# Fitting a nanobody to SlyD

The surface our nanobody covers mixes aromatic and aliphatic side chains with exposed backbone and scattered charges. It spans helices, strands and loops of SlyD, an FKBP-type peptidyl-prolyl cis-trans isomerase from Prevotellaceae.

Target sequence: MDKNTHKLIVVSYELYSVENGEEIFVEKTDEQKPLQFYTGCDMALPAFEKAVKELNTDSEFDFNLSPEEAYGEFNPESVLDLDKTIFSHQGVFDEANVFVDAMLPLQNEKGDRFIGRVLEISDDKVKIDLNHPMAGKTLHFKGRIMENREATEEEVNDFLESMRSHHCGGGCHGGCGGGDSQGNCGCGNNDEGCGCGSGCHS

Starting nanobody: EVQLVESGGGVVQPGGSLRLSCVASRIILGLNSMAWYRQTPGNQRDWLATITFRDIIEYADSVKGRFTVSRDNAKNTVYLQMNSLRPEDTALYYCRDEWWQYWGQGTLVTVSS

Folding the sequences together gives this model.
């Protein structure tokens, strides 16, 4: 367990992308469910965490993140021209679901699934953009720190343990129930080595 | 780089329930579409469910009615509630970011009597 100091950050924000000199609304936090995260736990975008982690409770913020700090650069190679027949049933194009700006679930021959945005529809092709919607965009965050406090060791430990999928709910406890006495299950030894490690590879 | 960590797997009896969690790192989950998959030894990963950034949800027929996907954007976490579990649901379960094409490490679910 890492004993480094961590903060609980609770923020509300509005997010805009900056495109061709214009700001376009992207999203805002739900007032009843603000974004929250622990610093130093690799939860939020790193540049976002850096921008807010030293701001006091009730402070307002207003900053930009470059594409490099956010979702990366736009990749032209992730724009595909797909045959229109892929979106047709018995030769009839699926106009109801395939239109400019539609967000489509797609699947390749190997079964990999993707999300694409329809950019353009021509006589025989559908141009699909597989980039993240924010790729290549500067992100403008405006918001307020609702809470910035030192996180308790328990809070951080509970979070870190939830990330490790090894906790079997005290697998020793089942053995303790069958064995009796407080010293006979590994729980009494203050070790959790009864195979309650990871059943998965996280 | 996006990192995904699944948890909540374990051993459960047939008819039981488990809730899996997937914590996403280095993203704003509200801007992403996330999916759950599972894999048995010697087979390809099977898609189970997707929840898009606008909360549009799709399920594979094999799990519809038994599994429920949800998310908590405030905690960057996606959930898979699995009910009425059967031995054939025994598998390694993965979450996946549909935009960045990253996979988690998986969490094991074993359904046995």
């Amino acid at each position: 367990m890492d004993k480094n100091t961590h903060k609980l950050i609770v923020v509300s924000y509005e997010l805009y992308s900056v495109e061709n000199g214009e700001e376009i609304f992207v999203e805002k936090t739900d007032e009843q469910k603000p974004l929250q995260f622990y610093t130093g736990c690799d939860m939020a975008l790193p540049a976002f965490e850096k921008a807010v982690k030293e701001l006091n409770t009730d402070s307002e913020f207003d900053f930009n993140l470059s594409p490099e700090e956010a979702y990366g650069e736009f990749n032209p190679e992730s724009v595909l021209d797909l045959d229109k027949t892929i979106f047709s049933h018995q030769g009839v194009f699926d106009e109801a679901n395939v239109f400019v700006d539609a967000m489509l679930p797609l699947q390749n021959e190997k079964g990999d699934r993707f999300i694409g945005r329809v950019l353009e529809i021509s006589d025989d092709k559908v141009k699909i953009d597989l980039n993240h919607p924010m790729a290549g965009k500067t992100l403008h965050f405006k918001g307020r720190i609702m809470e910035n406090r030192e996180a308790t060791e328990e809070e951080v430990n509970d979070f870190l343990e939830s990330m490790r999928s090894h906790h079997c709910g005290g697998g020793c406890h089942g053995g303790c129930g069958g064995g009796d006495s407080q010293g006979n299950c590994g729980c009494g030894n203050n070790d959790e080595g009864c195979g309650c490690g990871s059943g998965c590879h996280s | 780089e996006v990192q995904l960590v699944e948890s909540g797997g374990g051993v459960v009896q047939p008819g039981g329930s488990l809730r899996l969690s997937c914590v996403a790192s280095r993203i704003i989950l509200g801007l992403n579409s996330m999916a759950w998959y599972r894999q048995t030894p010697g087979n390809q990963r099977d898609w189970l469910a997707t929840i898009t950034f606008r909360d549009i949800i799709e399920y594979a027929d094999s799990v519809k009615g038994r599994f429920t996907v949800s998310r908590d954007n405030a905690k960057n976490t996606v959930y898979l509630q699995m009910n009425s579990l059967r031995p054939e649901d025994t598998a390694l379960y993965y979450c996946r970011d549909e935009w960045w094409q990253y996979w988690g490490q998986g969490t094991l679910v074993t359904v046995s009597s």

The structures here are modeled, so every binding effect is a prediction rather than a measurement. Numbering runs sequentially along each chain, without an antibody scheme. Each trial makes substitutions in the binding loops (CDRs) of the current lead, the best design so far.

## Trial 1: N32R, F53V, R96Y

In the starting nanobody, N32 in CDR1 hydrogen-bonds to target H132, F53 in CDR2 rests on target M103, and R96 in CDR3 bonds to the target backbone at R113.

The variant is a poorer predicted binder, with no dependable placement. Changing two hydrogen-bonding residues while removing a ring may loosen all three loops.

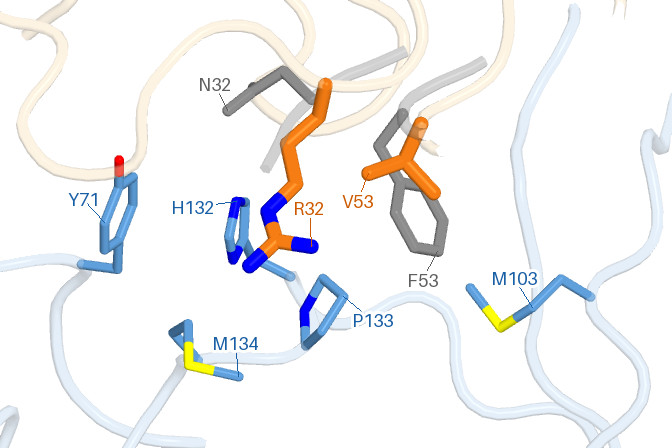
N32R and F53V, laid onto the earlier pose near target H132 and M103, with old side chains gray, new ones orange and target residues blue. Throughout, dashed lines are the polar contacts of just the one model drawn; the discussion ignores those that don't recur across predictions.

## Trial 2: L31R, N32I, T50Q

Binder L31 lies against target L15, E27 and Y71, and both its backbone and neighboring N32 bond to target H132. T50 in CDR2 has no regular partner.

This combination underperforms in silico, and its position is uncertain. Arginine may be hard to bury where leucine sits.

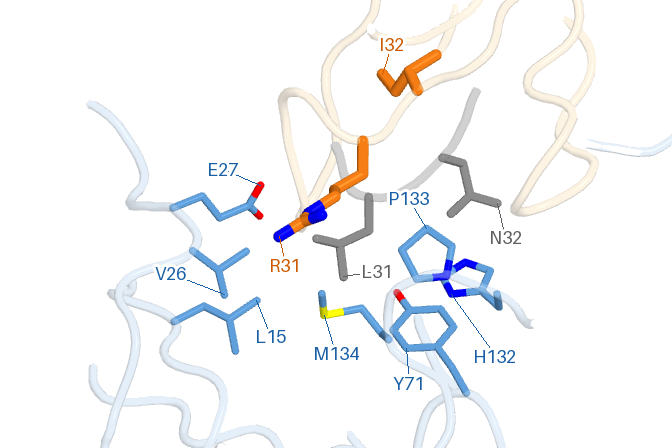
L31R and N32I near target L15, E27, Y71 and H132.

## Trial 3: I28H, N32D, W99F

In CDR1, I28 touches target L45 and F141, while N32 bonds to target H132. W99 in CDR3 covers target M103, I115 and N131 through P133.

The result is a predicted gain and becomes the current lead. In a shifted pose, H28 hydrogen-bonds to target Y13 and also reaches A44 and F48. Binder D32 only grazes target H132, and F99 keeps the tryptophan's partners except N131. Histidine plausibly suits a greasy pocket containing a hydroxyl, though its effect is not isolated.

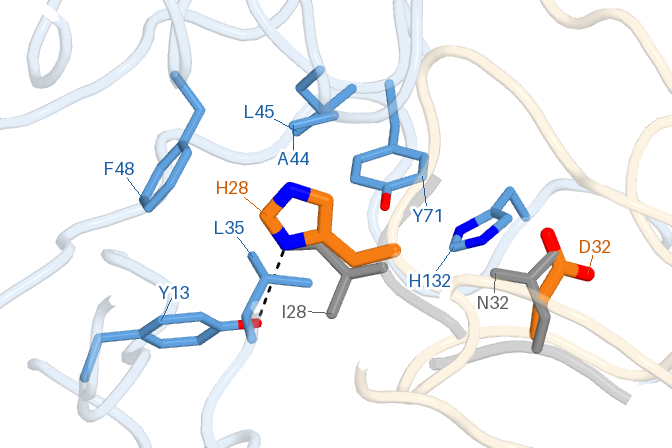
I28H and N32D with target Y13, L45, F48 and H132.

## Trial 4: I27F, T50D, E98D

Binder I27 leans on target Y71, T50 brushes target R113, and E98 meets target I115.

A large predicted loss follows, without a reliable pose. Phenylalanine might crowd the tyrosine, and the shorter aspartate at 98 might lose reach.

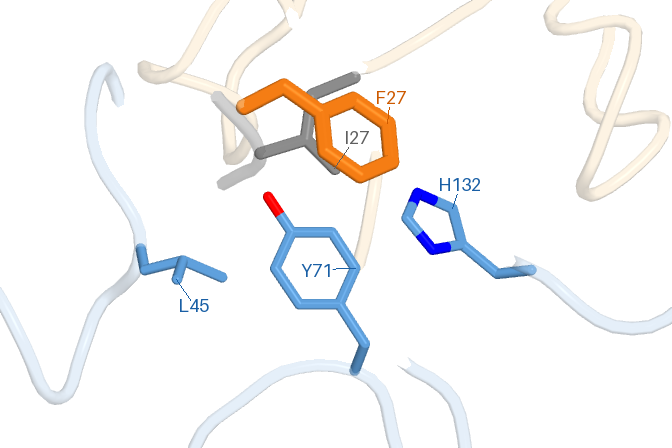
I27F, laid onto the earlier pose beside target L45, Y71 and H132.

## Trial 5: G30Y, L31E, W100Q

G30 in CDR1 skims target E27, and L31 now touches target M134 as well as its original partners. W100 in CDR3 lies against target Y71 and H132.

By the model, this variant is far less likely to bind, and no clear arrangement emerges. Two hydrophobic contacts turn polar, and the new glutamate may repel target E27.

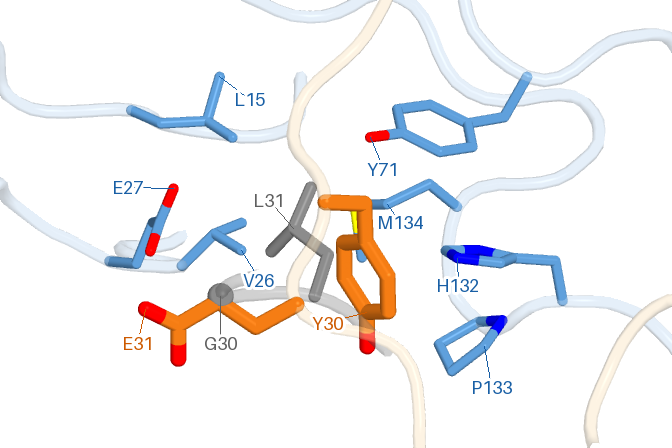
L31E and G30Y, laid onto the earlier pose near target L15, E27 and Y71.

## Trial 6: I27W, H28V, W100F

Binder I27 and W100 both touch target Y71, while H28 occupies the pocket beside target Y13.

The design underperforms badly in silico and cannot be placed with confidence. Valine cannot make histidine's side-chain hydrogen bond, and tryptophan may be too bulky at 27.

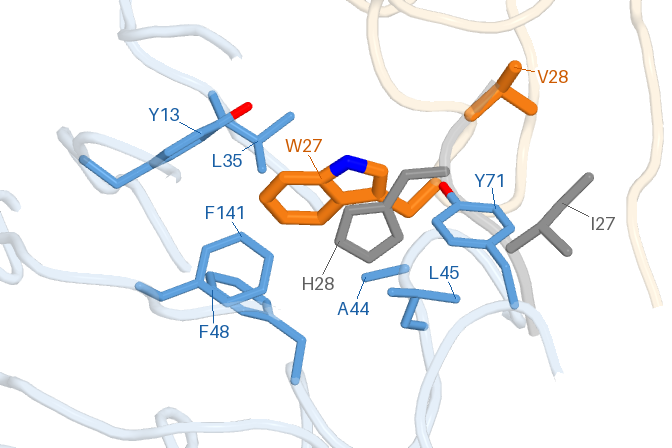
H28V and I27W among target Y13, L45, Y71 and F141.

## Trial 7: S33T, T50R, E98W

Binder S33, in CDR1, and T50 lightly touch target I115 and R113, respectively. E98 sits against that same isoleucine.

We get a much poorer predicted binder with unresolved contacts. Arginine near target R113 could be repulsive, and tryptophan could overfill the space at 98.

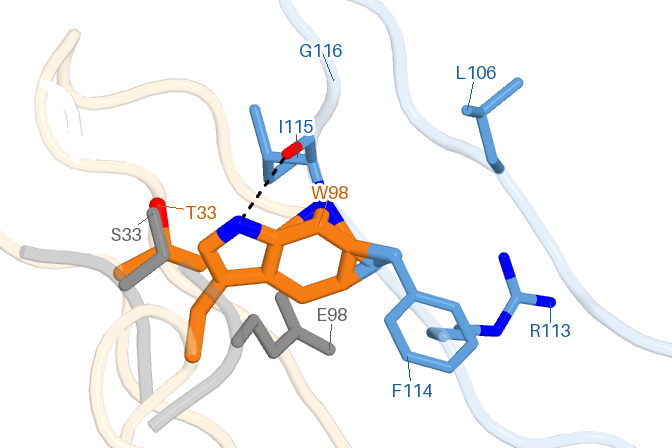
E98W and S33T near target R113, F114 and I115.

## Trial 8: R96D, Q101M

Both positions lie in CDR3, where R96 bonds to the backbone of target R113 and Q101 rests on target F114.

The predicted loss is large, leaving no trustworthy geometry. One possible cause is the charge reversal near acidic target D112.

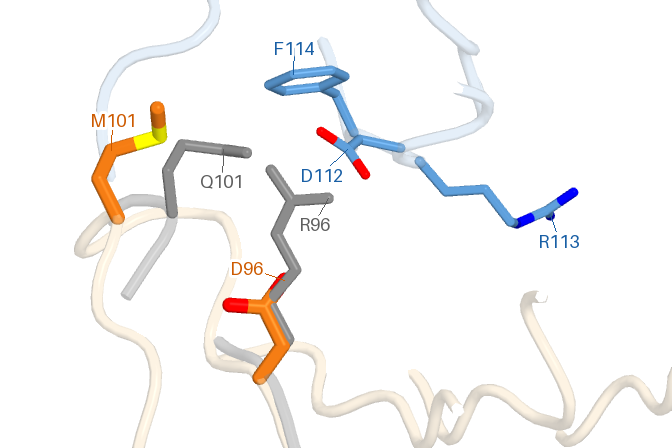
Q101M and R96D, laid onto the earlier pose by target D112, R113 and F114.

## Trial 9: L31V, R54Y, E98L

Binder L31 reaches target L15, E27, Y71 and M134. R54 in CDR2 has no lasting contact, and E98 touches target I115.

This variant strongly outperforms in silico and becomes the current lead. As the pose shifts, V31 nestles against target Y71, H132 and M134, keeping its backbone bond. Y54 finds target M103, and L98 meets target R113 and I115. Binder Q101 takes over from R96 in bonding to the backbone of target R113. Better matching of nonpolar surfaces is a likely reason, with the credit shared.

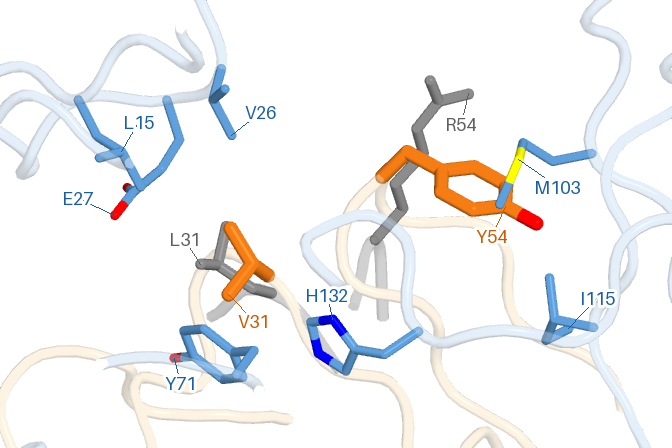
L31V and R54Y with target Y71, M103 and H132.

## Trial 10: H28I, Y54N

Binder H28 now hydrogen-bonds to target Y13 and the backbone of target L45, while Y54 covers target M103.

The pair brings a large predicted loss. I28 stays in the pocket without either bond, and N54 finds no stable partner. The binder moves, separating I27 from target Y71 and breaking framework A74's backbone bond to target Q36. Either substitution could be responsible.

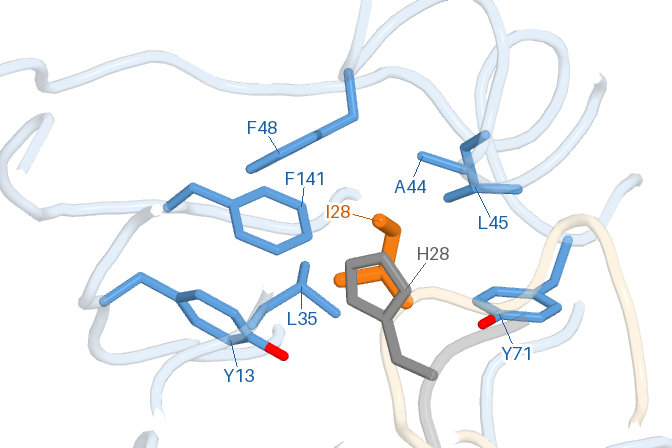
H28I among target Y13, L45, F48 and F141.

## Trial 11: V31L, D32L

Binder V31 fits against target Y71, H132 and M134, while D32 hardly reaches that histidine.

Binding becomes far less likely, by the model, and no pose is convincing. Earlier leads accommodate L31, so L32 may be the problem, or the shifted interface may now prefer valine.

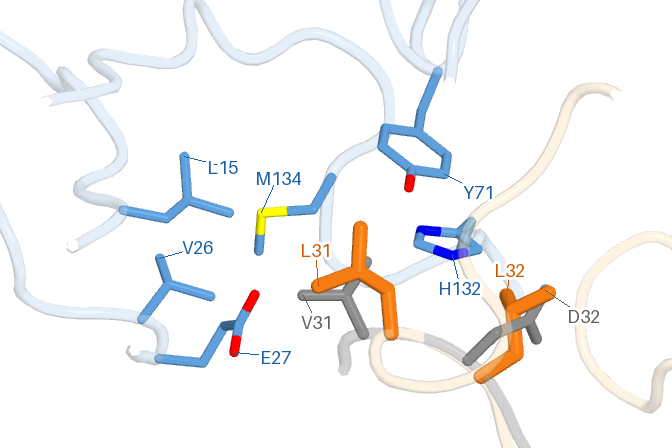
V31L and D32L, laid onto the earlier pose near target Y71, H132 and M134.

## Trial 12: G30Q, Q101Y

Binder G30 sits at the edge of target E27. Q101 bonds to the target backbone at R113 and touches F114 beside it.

This is a far poorer predicted binder, with no settled placement. The loop may need glycine's flexibility, and tyrosine may not reproduce glutamine's hydrogen bond.

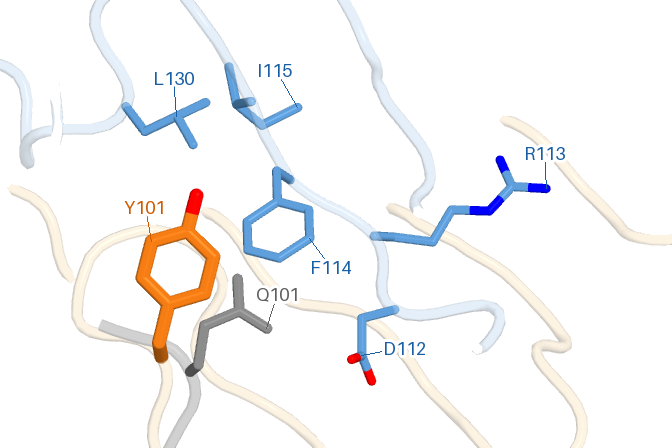
Q101Y, laid onto the earlier pose beside target R113 and F114.

## Trial 13: V31Y, Q101E

Again, binder V31 contacts target Y71, H132 and M134, and Q101 bonds to the backbone of target R113.

The variant underperforms heavily in silico, its orientation uncertain. Tyrosine is probably too large at 31, while glutamate loses the amide's hydrogen-bond donor and adds charge near target D112.

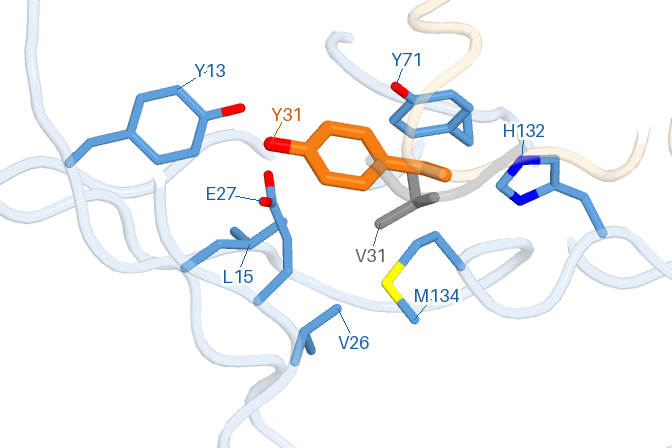
V31Y, laid onto the earlier pose among target L15, Y71, H132 and M134.

## Trial 14: I57L, W100F

I57 in CDR2 makes no consistent contact, whereas W100 lies against target Y71 and H132.

The design is a better predicted binder, and both substitutions enter the current lead. The pose adjusts, F100 keeps the same partners, and L57 still has none. The smaller ring may fit more easily, but the contacts do not explain the gain.

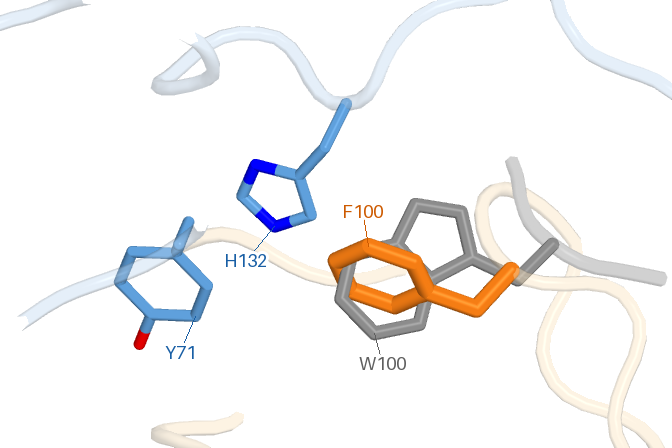
W100F beside target Y71 and H132.

## Trial 15: R26Y, G30D

R26 in CDR1 forms a salt bridge with target D42, touches P46, and pairs its backbone with those of target D42 and M43. Binder G30 just brushes target E27.

Here we see a large predicted loss. Y26 moves to target Y71, and D30 sits near the like charge of target E27. Binder I27 swings toward target L35, L45 and F48, while framework V5 leaves target M163 and S25 loses its bond to target D42. The missing salt bridge and added repulsion may together displace the loop.

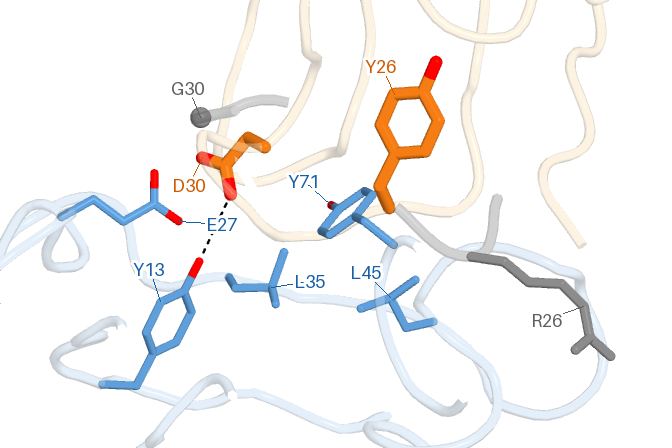
R26Y and G30D near target E27 and Y71, with the old binder laid onto the new pose.

## Trial 16: H28I, L98E, F99W

These substitutions restore starting residues. Binder H28 bonds to target Y13 and L45, L98 touches target R113 and I115, and F99 meets target I115, H132 and P133.

The model finds this variant much less likely to bind and offers no firm pose. Lost pocket hydrogen bonds and a charge beside target I115 are plausible causes.

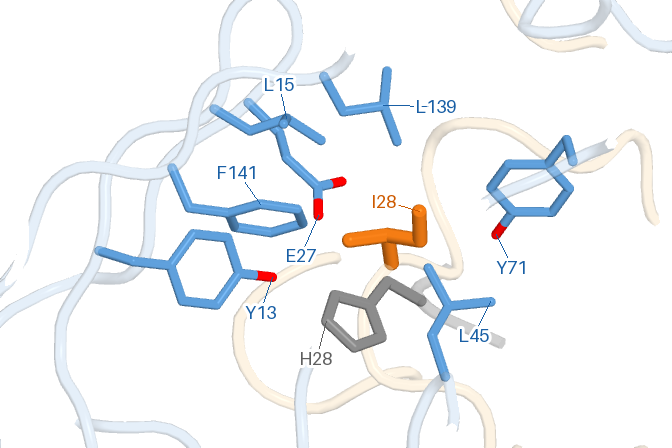
H28I with target Y13, L45, Y71 and F141.

## Trial 17: H28I, V31L, L98E

Binder H28 in the pocket and L98 on target R113 and I115 revert again, now with V31, which adjoins target Y71, H132 and M134.

The combination sharply underperforms in silico. In a shifted pose, I28 touches target L45 and F141 but loses Y13, L31 extends toward target L15 and E27, and E98 scarcely meets its partners. Binder Y37 also loses a bond to the backbone of target R113. Both CDR1 and CDR3 appear less well seated.

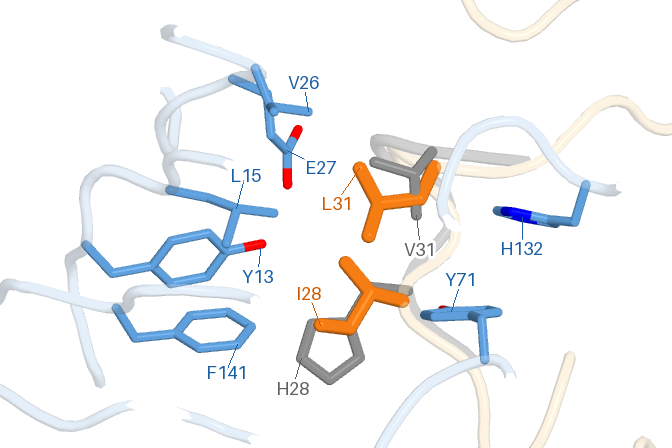
H28I and V31L near target Y13, L15, E27 and F141.

## Trial 18: R96H, F99M

Binder R96 now forms a salt bridge with target D112, and F99 rests on target I115, H132 and P133.

The outcome is a large predicted loss, with no secure placement. Mostly neutral histidine probably gives up the salt bridge, and flexible methionine may substitute poorly for a flat ring.

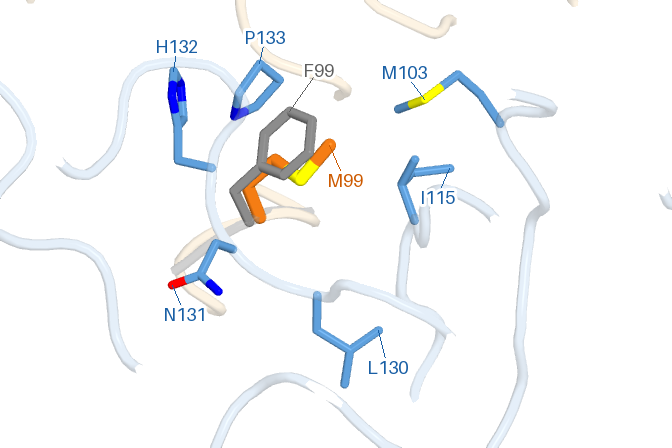
F99M near target I115, H132 and P133.

## What this surface wants from a binder

The best design comes from trial 14 and carries I28H, L31V, N32D, R54Y, I57L, E98L, W99F and W100F. It is a far better predicted binder than the start, with a confidently modeled interface.

Final nanobody: EVQLVESGGGVVQPGGSLRLSCVASRIHLGVDSMAWYRQTPGNQRDWLATITFYDILEYADSVKGRFTVSRDNAKNTVYLQMNSLRPEDTALYYCRDLFFQYWGQGTLVTVSS

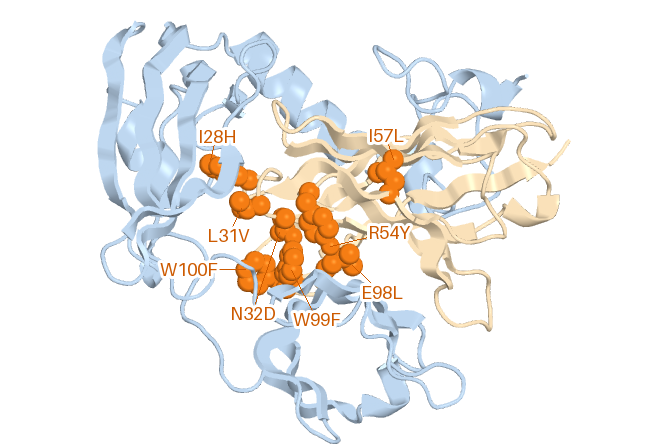
The final complex, with the target pale blue, the binder pale orange and side chains that differ from the start as orange spheres.

Because substitutions come in groups, individual preferences remain inferences. In CDR1, the predictions favor histidine at 28, which combines packing in a hydrophobic pocket with hydrogen bonds to target Y13 and the L45 backbone. They also favor compact valine at 31, arginine at 26 opposite target D42, and keeping I27 and G30.

In CDR3, they favor leucine at 98 against target I115 and phenylalanines at 99 and 100 around target H132. Flanking these, binder R96 pairs with target D112, and Q101 bonds to the target backbone. CDR2 offers aromatic F53 and Y54 to target M103, and acidic E58 to target R113. The framework adds hydrogen bonds to the target backbone through S25, Y37, A74 and N76.

The predictions disfavor combinations that put large rings at binder positions 27 or 31, charge at 31, or acids at 30, 96, 98 or 101. Overall, they favor snug nonpolar packing, with polar groups placed where the target offers a partner.